# Designing a minibinder against a BLUF domain-containing protein

The target was a BLUF domain-containing protein from a Rhodobiaceae bacterium.

Target sequence: MTRQERIVYQSHTTLLPDAEVIGSAIDDIVESARRNNERHGLTGALVFSDGMFMQVLEGPAPAVDMAMARIQEDKRHKDIRILRRETIDSRMFPDKPLAFVSAATIREAVMGSGKGFSMDICRLPPDIFAPLLRSLVVPAAMSASSAIKRSA

Starting binder sequence: SEEVARRLSAFSDEELARIVRRLLRRYAGEGLDEKSVDWAVEFIVEEGMDVIEELLAEREERGGSEEEQVRRLIRFLIRLVLFILRFLRQ

This is the structural model for those sequences.
């Protein structure tokens, strides 16, 4: 069985701050990444907020390496920083080649609905960011951490 | 408005850090390691300073009471503390 890894990385967009240009580019990035991830057994989640991308990517180590090489060559972002890389025994995002989570959804989960403040969600550390995304895209009944806490 | 701006801008990182540490102690109980607490304080203080800047800009545009804005800041800090604690207790 091939070693499984999880990477959390962030990067800055190189696109001009035009909402239509950015929105169209994000759609293209998500669709292309989803197809590639499905083909190579990768899973994960992606957020775009305030000019930054943040992604959790999981899969066989060689596939993760190849995906990161392609990501580093993509001209639509720059200043790629790997925040966490670890060997894993299980996926956080099973059966999700790429889940795109809106910044608004994350802010609502953190601060609740209503009149909220802008929070820099890309400043969240990987230890919080990745499980947060999992909780938003994976049904609550499948949460392993909830089951572990209750058995203790 | 100018008077309120001064009071909000008078909050220092150190004052927010003291407030955040108190909130963490109140809601966490025992079992948090020092590195996680220090990290959480740094993160929450940075977010709180950004909120102060946002509140000051909002007041110059729309007005508002000092008490309401301080209350909104504290509410933000409490929500963020509670959110962070869900992940620190593992």
């Amino acid at each position: 069985m091939t070693r499984q890894e999880r990477i959390v990385y962030q990067s800055h967009t190189t696109l001009l701050p035009d909402a239509e240009v950015i929105g169209s580019a994000i759609d293209d990035i998500v669709e292309s990444a989803r197809r590639n991830n499905e083909r190579h057994g990768l899973t994960g989640a992606l957020v775009f907020s305030d000019g930054m991308f943040m992604q959790v990517l999981e899969g066989p180590a060689p596939a993760v390496d190849m995906a990161m090489a392609r990501i580093q060559e993509d001209k639509r972002h720059k200043d790629i920083r790997i925040l966490r890389r670890e060997t894993i025994d299980s996926r956080m995002f099973p059966d999700k080649p790429l889940a795109f989570v809106s910044a608004a959804t994350i802010r609502e989960a953190v601060m609740g609905s209503g009149k909220g403040f802008s929070m820099d969600i890309c400043r969240l550390p990987p230890d919080i960011f990745a499980p947060l995304l999992r909780s938003l895209v994976v049904p609550a009944a499948m949460s392993a951490s909830s089951a572990i806490k209750r058995s203790a | 408005s100018e008077e309120v701006a001064r009071r909000l801008s008078a909050f220092s990182d150190e004052e927010l850090a003291r407030i955040v540490r108190r909130l963490l102690r109140r809601y966490a109980g025992e079992g948090l390691d020092e590195k996680s607490v220090d990290w959480a304080v740094e993160f929450i203080v940075e977010e709180g300073m950004d909120v102060i800047e946002e509140l000051l800009a909002e007041r110059e545009e729309r007005g508002g009471s000092e008490e309401e804005q301080v209350r909104r800041l504290i509410r933000f800090l409490i929500r963020l503390v509670l959110f962070i604690l869900r992940f620190l207790r593992q």

All structures and binding effects described here, however plausible, were computed rather than measured.

## 1. R22K/E46L

The first variant exchanged one positive side chain for another in binder helix 2 and replaced a glutamate with leucine in helix 3. The starting design, the first incumbent, had no reliable pose on the target, so neither old residue had assignable contacts. In the predictions, R22K/E46L behaved as a compromised binder and was dropped. Its placement was also uncertain, leaving no contacts to explain the result.

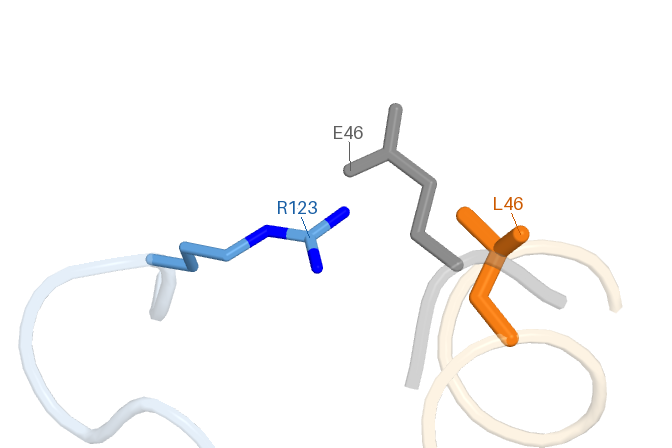
Binder substitution E46L near target R123, with the old side chain in gray, the new one in orange and the target in blue. Only one of the repeated predictions is pictured each time, with dashes for its possible hydrogen bonds; the discussion ignores those that don't recur across predictions.

## 2. V51S/F83L

Binder V51 in helix 3 became a polar serine, and F83 in helix 4 became leucine; neither had known partners. Binding was modelled for V51S/F83L, and the pair hurt it. No dependable pose emerged, and the starting design stayed.

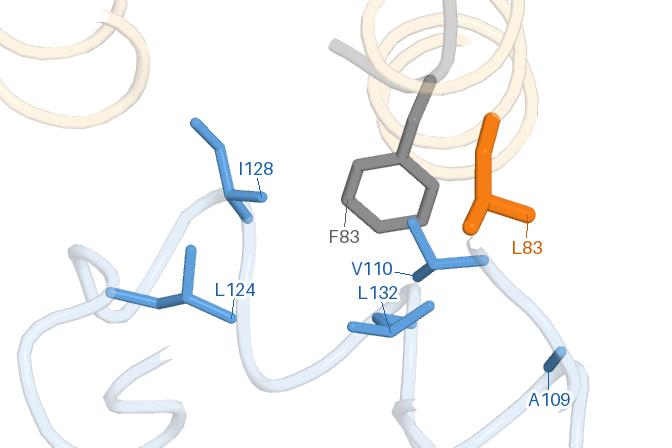
Binder substitution F83L with target A109, V110, L124, I128 and L132.

## 3. E54F/F83Y

This variant put an aromatic ring in place of binder E54 in helix 3 and added a hydroxyl to F83, again with no prior contacts to consult. E54F/F83Y left the predicted hold on the target looser than the incumbent's. The binder still could not be placed reliably, and both substitutions were discarded.

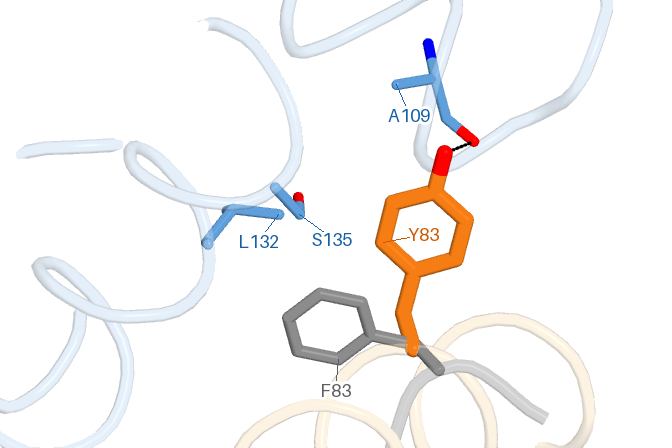
Binder substitution F83Y with target A109, L132 and S135, the old binder overlaid on the new pose.

## 4. V51A/L82P

Binder V51 was trimmed to alanine and L82 in helix 4 became proline, both at positions with undefined contacts. The V51A/L82P change was predicted to hurt binding and was not kept. The pose remained unresolved. Proline lacks the backbone amide hydrogen that a helix uses for hydrogen bonding, so it may have disturbed helix 4 and obscured any effect of the alanine.

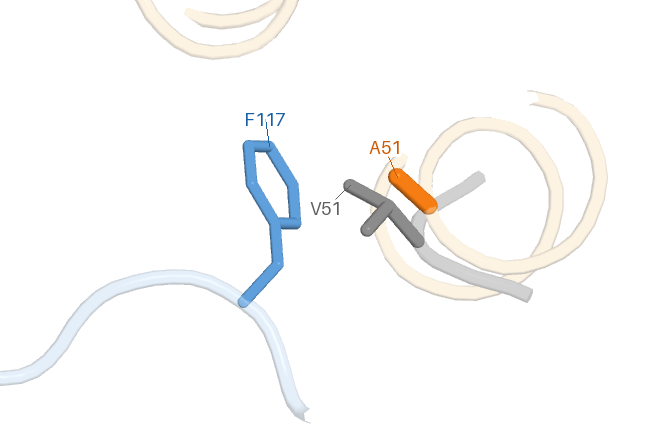
Binder substitution V51A beside target F117.

## 5. F43A/L55E

Two hydrophobic residues of binder helix 3, neither with established partners, were replaced: F43 by alanine and L55 by glutamate. Variant F43A/L55E behaved as a weaker binder in the modelling and was set aside. Losing nonpolar surface may have been costly, but there was no trustworthy pose to check this against.

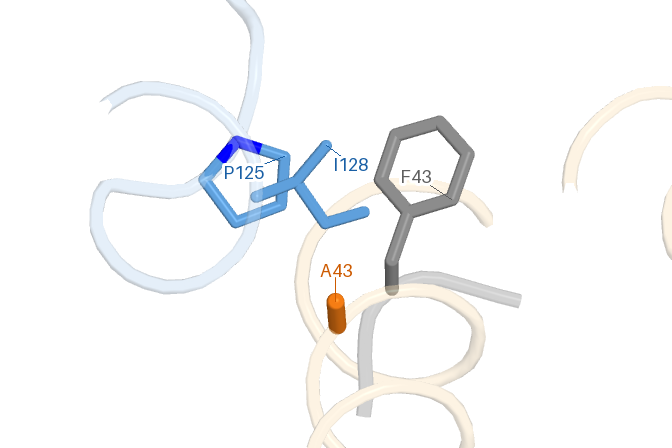
Binder substitution F43A with target P125 and I128, the old binder overlaid on the new pose.

## 6. W39A/V51A

Alanine replaced both W39 and V51 in binder helix 3, whose contacts in the incumbent were unknown. Binding was computed for W39A/V51A, which helped it greatly, and this variant became the incumbent.

A well-defined pose appeared, with binder A39 against target P125 and binder A51 against target F117. Both target residues lay in loops, and smaller side chains plausibly let the helix settle close to their rings. Neither substitution was tested alone, so the credit belonged to the pair.

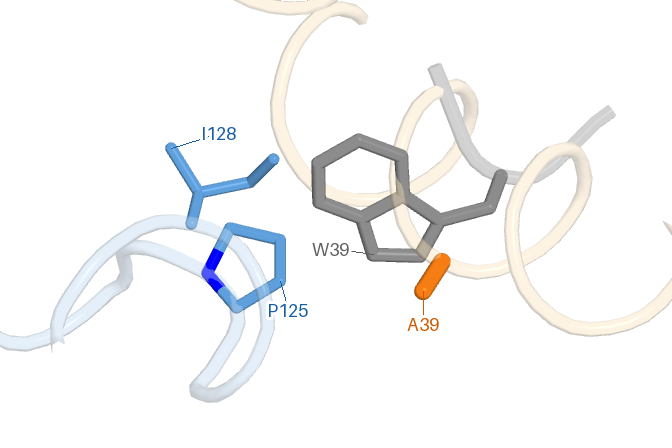
Binder substitution W39A with target P125 and I128.

## 7. E46L/F83M

Leucine replaced binder E46, which had rested against target R123 and formed a salt bridge with it. Methionine replaced binder F83, which had contacted target V110 and L132. E46L/F83M left the modelled hold far looser, and the incumbent stood.

The variant no longer had a reliable pose. Leucine cannot pair with an arginine's charge, which offered one explanation, although the loss of the ring at position 83 was not separated from it.

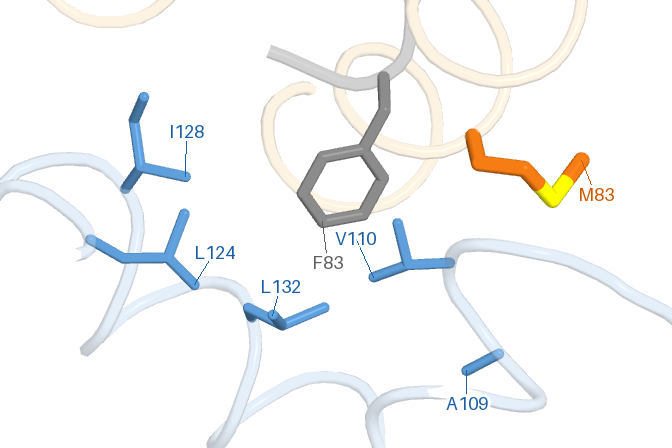
Binder substitution F83M among target A109, V110, L124, I128 and L132.

## 8. S36N/L88F

Binder S36 in helix 3, which had grazed target D127, became asparagine. Binder L88 in helix 4, which had leaned on target I128, became phenylalanine. The S36N/L88F change hurt predicted binding and was rejected.

N36 made no consistent contact, while F88 still met target I128. The added bulk found no new partners and may have fitted this edge of the interface less well.

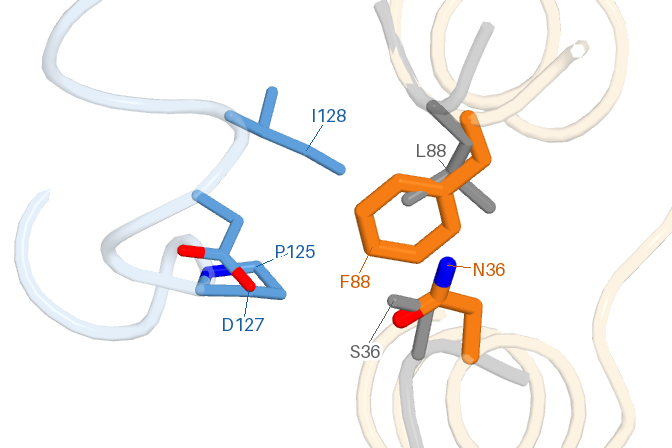
Binder substitutions S36N/L88F with target P125, D127 and I128.

## 9. F43L/F76L

Two binder phenylalanines became leucines. F43 had nestled among target M119, R123, L124 and P125, and F76 in helix 4 had lain against target M111 and F117. Variant F43L/F76L behaved as a severely compromised binder in the predictions and went no further.

Its position on the target became uncertain. Because leucine is also hydrophobic, the result suggested that at least one site needed the reach or flat face of a ring.

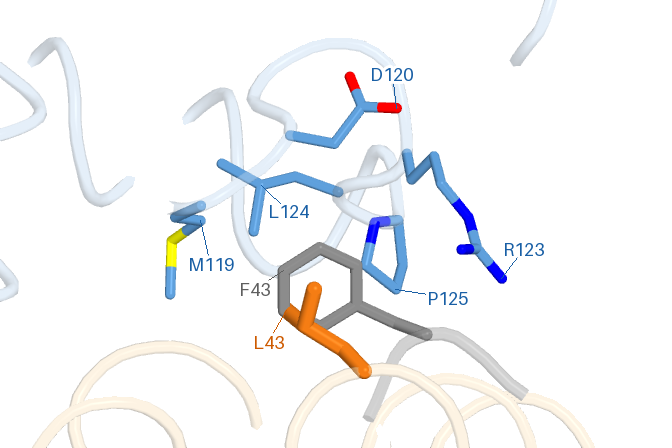
Binder substitution F43L with target M119, D120, R123, L124 and P125.

## 10. E47Q/F83M

Binder E47 in helix 3 became glutamine, and F83 again became methionine. E47 had touched target M119, hydrogen-bonded to the backbone of target D120 and formed a salt bridge with target R123; F83 had met target V110 and L132. Binding was modelled for E47Q/F83M, which helped it, and both substitutions were carried forward.

Q47 kept the backbone hydrogen bond and lay against target D120, while M83 retained target V110. Elsewhere, binder R72 reached target F117 and binder F87 reached target S135. Binder A39 eased away from target P125, and binder D50 lost its salt bridge to target R123.

The interface seemed to have shifted, trading charge pairing for other packing. Since methionine was acceptable here, E46L became the likelier cause of the loss in variant 7.

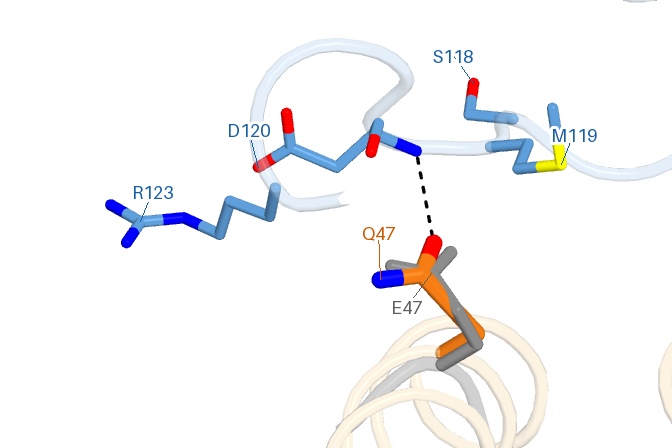
Binder substitution E47Q with target S118, M119, D120 and R123.

## 11. R72S/F87M

In binder helix 4, serine replaced R72, which had rested on target F117, and methionine replaced F87, which had spanned target I128, P131, L132 and S135. R72S/F87M left the expected hold looser, so the incumbent remained.

S72 only brushed target F117, and binder E54 also lost that contact. M87 kept the hydrophobic partners but not target S135, and binder L80 gained target M119. Thinner coverage of target F117 was a plausible cause of the decline.

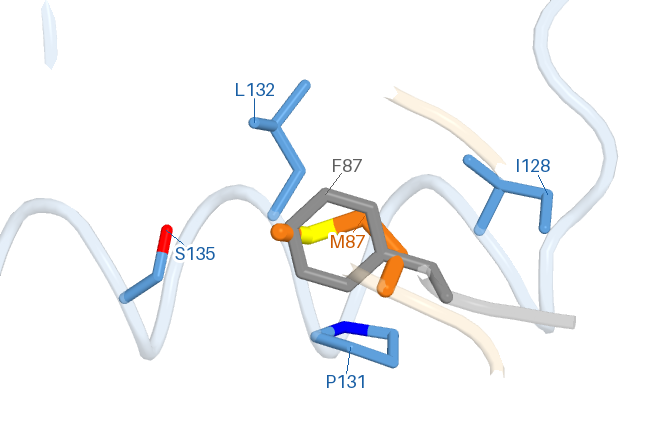
Binder substitution F87M with target I128, P131, L132 and S135.

## 12. F43E/R72K

Glutamate replaced binder F43, which had sat among target M119, R123, L124 and P125, and lysine replaced binder R72, a partner of target F117. The F43E/R72K change was predicted to hurt binding badly and was discarded.

No dependable pose survived. Lysine preserved the charge at position 72, so suspicion fell mainly on position 43. Burying a carboxylate against largely nonpolar groups is costly, even with an arginine nearby.

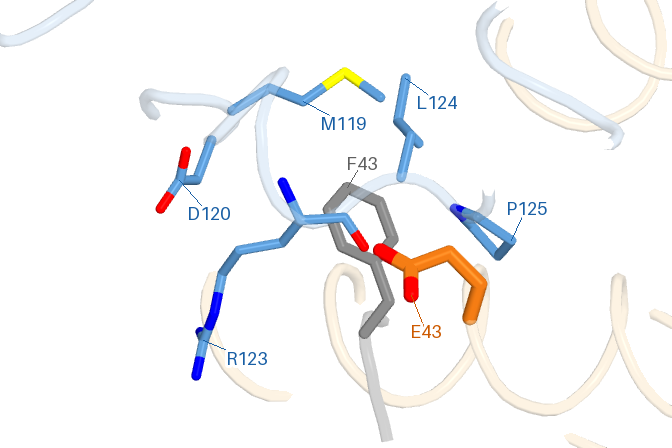
Binder substitution F43E with target M119, D120, R123, L124 and P125.

## 13. G64E/R79K

Binder G64, a loop residue with no persistent target contact, became glutamate. Binder R79 in helix 4, which had lain against target M111 and hydrogen-bonded to its backbone, became lysine. Variant G64E/R79K behaved as an improved binder in the calculations and took over as incumbent.

E64 likewise had no regular partner, and K79 preserved both interactions. Binder L80 newly contacted target M111 and M119. The slimmer lysine may have let helix 4 sit closer, although an indirect effect of the loop substitution was also possible.

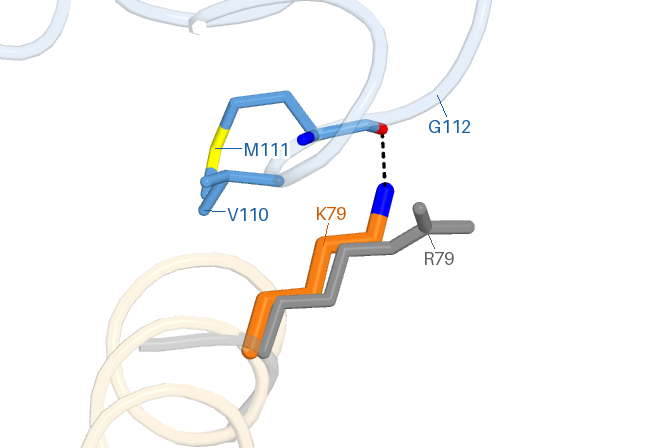
Binder substitution R79K with target V110, M111 and G112.

## 14. A39G/K79M

Glycine replaced binder A39, which had lightly touched target P125. Methionine replaced binder K79, which had contacted target M111 and bonded to its backbone. Binding was computed for A39G/K79M, which hurt it severely, and neither substitution was kept.

The pose became unreliable. Methionine's side chain cannot donate lysine's hydrogen bond, and glycine tends to destabilize helices, so either or both could have been responsible.

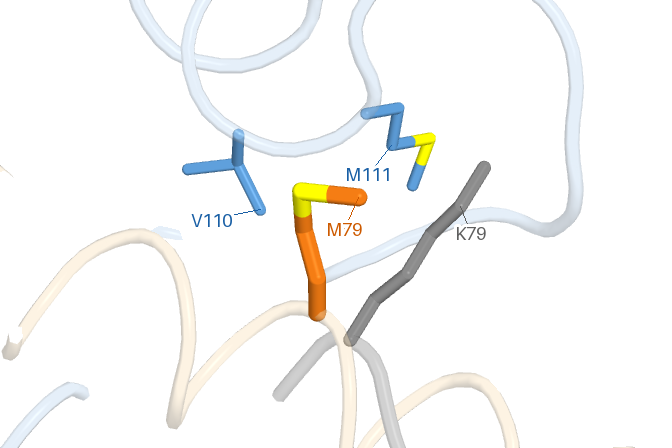
Binder substitution K79M with target V110 and M111.

## 15. Q47E/L73F

Binder Q47, which had touched target D120 and hydrogen-bonded to its backbone, reverted to glutamate. Binder L73 in helix 4, in marginal contact with target F117, became phenylalanine. Q47E/L73F left the predicted hold looser, and the incumbent was retained.

E47 kept those interactions and recovered target M119 and the salt bridge to target R123. F73 found no stable partner, and binder L80 lost target M111. The larger ring may have disturbed the seating of helix 4, or glutamine may simply have suited position 47 better. Either way, an extra salt bridge did not guarantee a better design.

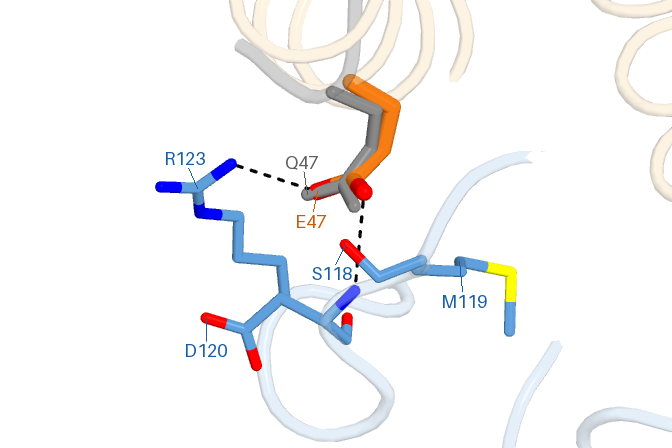
Binder substitution Q47E with target S118, M119, D120 and R123.

## 16. A39K/F76W

Two binder side chains grew: A39, which had skimmed target P125, became lysine, and F76, which had contacted target M111 and F117, became tryptophan. The A39K/F76W change hurt modelled binding and was not adopted.

Both new residues kept the same partners, so the contacts did not explain the result. Crowding was one possibility.

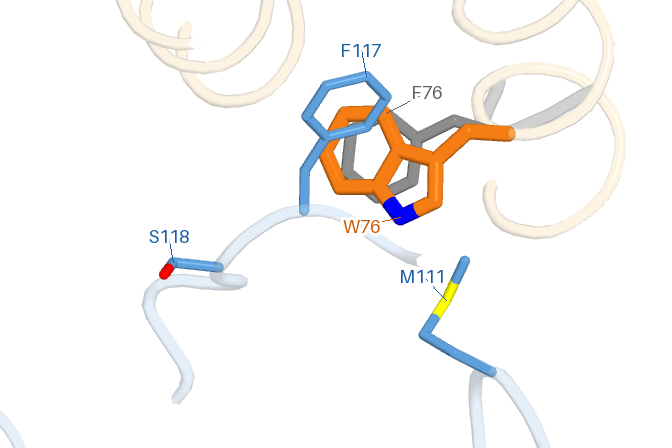
Binder substitution F76W with target M111, F117 and S118.

## 17. I84A/F87M

In binder helix 4, alanine replaced I84, which had pressed on target I128, and methionine replaced F87, which had covered target I128, P131, L132 and S135. Variant I84A/F87M behaved as a better binder in the predictions and became the incumbent.

A84 scarcely reached target I128, and M87 kept all the old partners except target S135. Binder S36 now lay against target D127 and hydrogen-bonded to it, and binder M83 gained target M119. Less bulk around target I128 may have let neighboring surfaces close together. F87M had also appeared in the unsuccessful variant 11, a reminder that a paired result does not settle the value of either substitution.

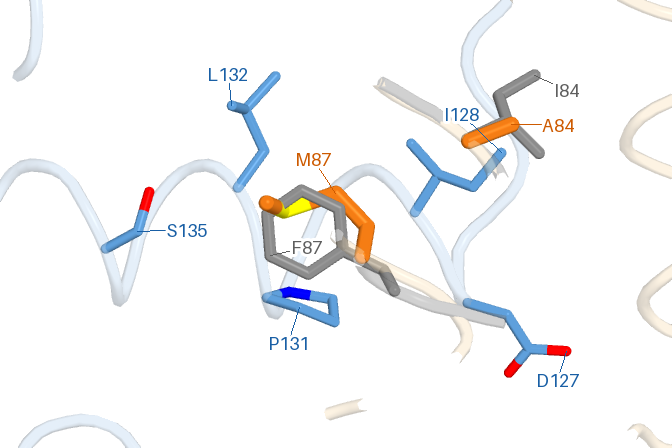
Binder substitutions I84A/F87M with target D127, I128, P131, L132 and S135.

## The final design and what the target wanted

The best design was variant 17, carrying W39A/E47Q/V51A/G64E/R79K/F83M/I84A/F87M. It was predicted to bind far better than the starting design, through a confidently modelled interface.

Final binder sequence: SEEVARRLSAFSDEELARIVRRLLRRYAGEGLDEKSVDAAVEFIVEQGMDAIEELLAEREERGESEEEQVRRLIRFLIKLVLMALRMLRQ

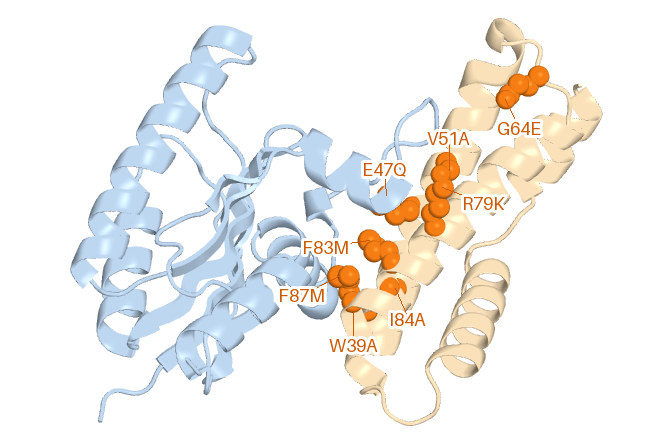
The whole final complex, with the target in pale blue, the binder in pale orange and side chains that differ from the start as orange spheres.

The predictions favored a largely hydrophobic face on binder helices 3 and 4. Phenylalanine was preferred at position 43, against target M119, R123, L124 and P125, and at position 76, against target M111 and F117. Binder A51, E54, L55 and R72 also surrounded target F117. Nonaromatic hydrophobic side chains continued the surface: binder L80 met target M111 and M119, while binder M83, M87 and L88 together covered target V110, L124, I128, P131 and L132.

Small residues complemented the large ones, with alanine at binder positions 39, 51 and 84 in the favored combinations. The preferred polar contacts included hydrogen bonds from binder Q47 and K79 to the backbones of target D120 and M111, respectively, and from binder S36 to target D127. In the final model, binder D50 again formed a salt bridge with target R123.

The predictions disfavored variants that shrank or charged binder F43, resized F76, shortened R72, put leucine at 46 or removed the hydrogen-bond donor at 79. They also disfavored those with added bulk at 36, 39, 73 or 88, or with glycine or proline introduced into a helix. Because every substitution was tested with a partner, these preferences were firmer for the combinations than for any single residue.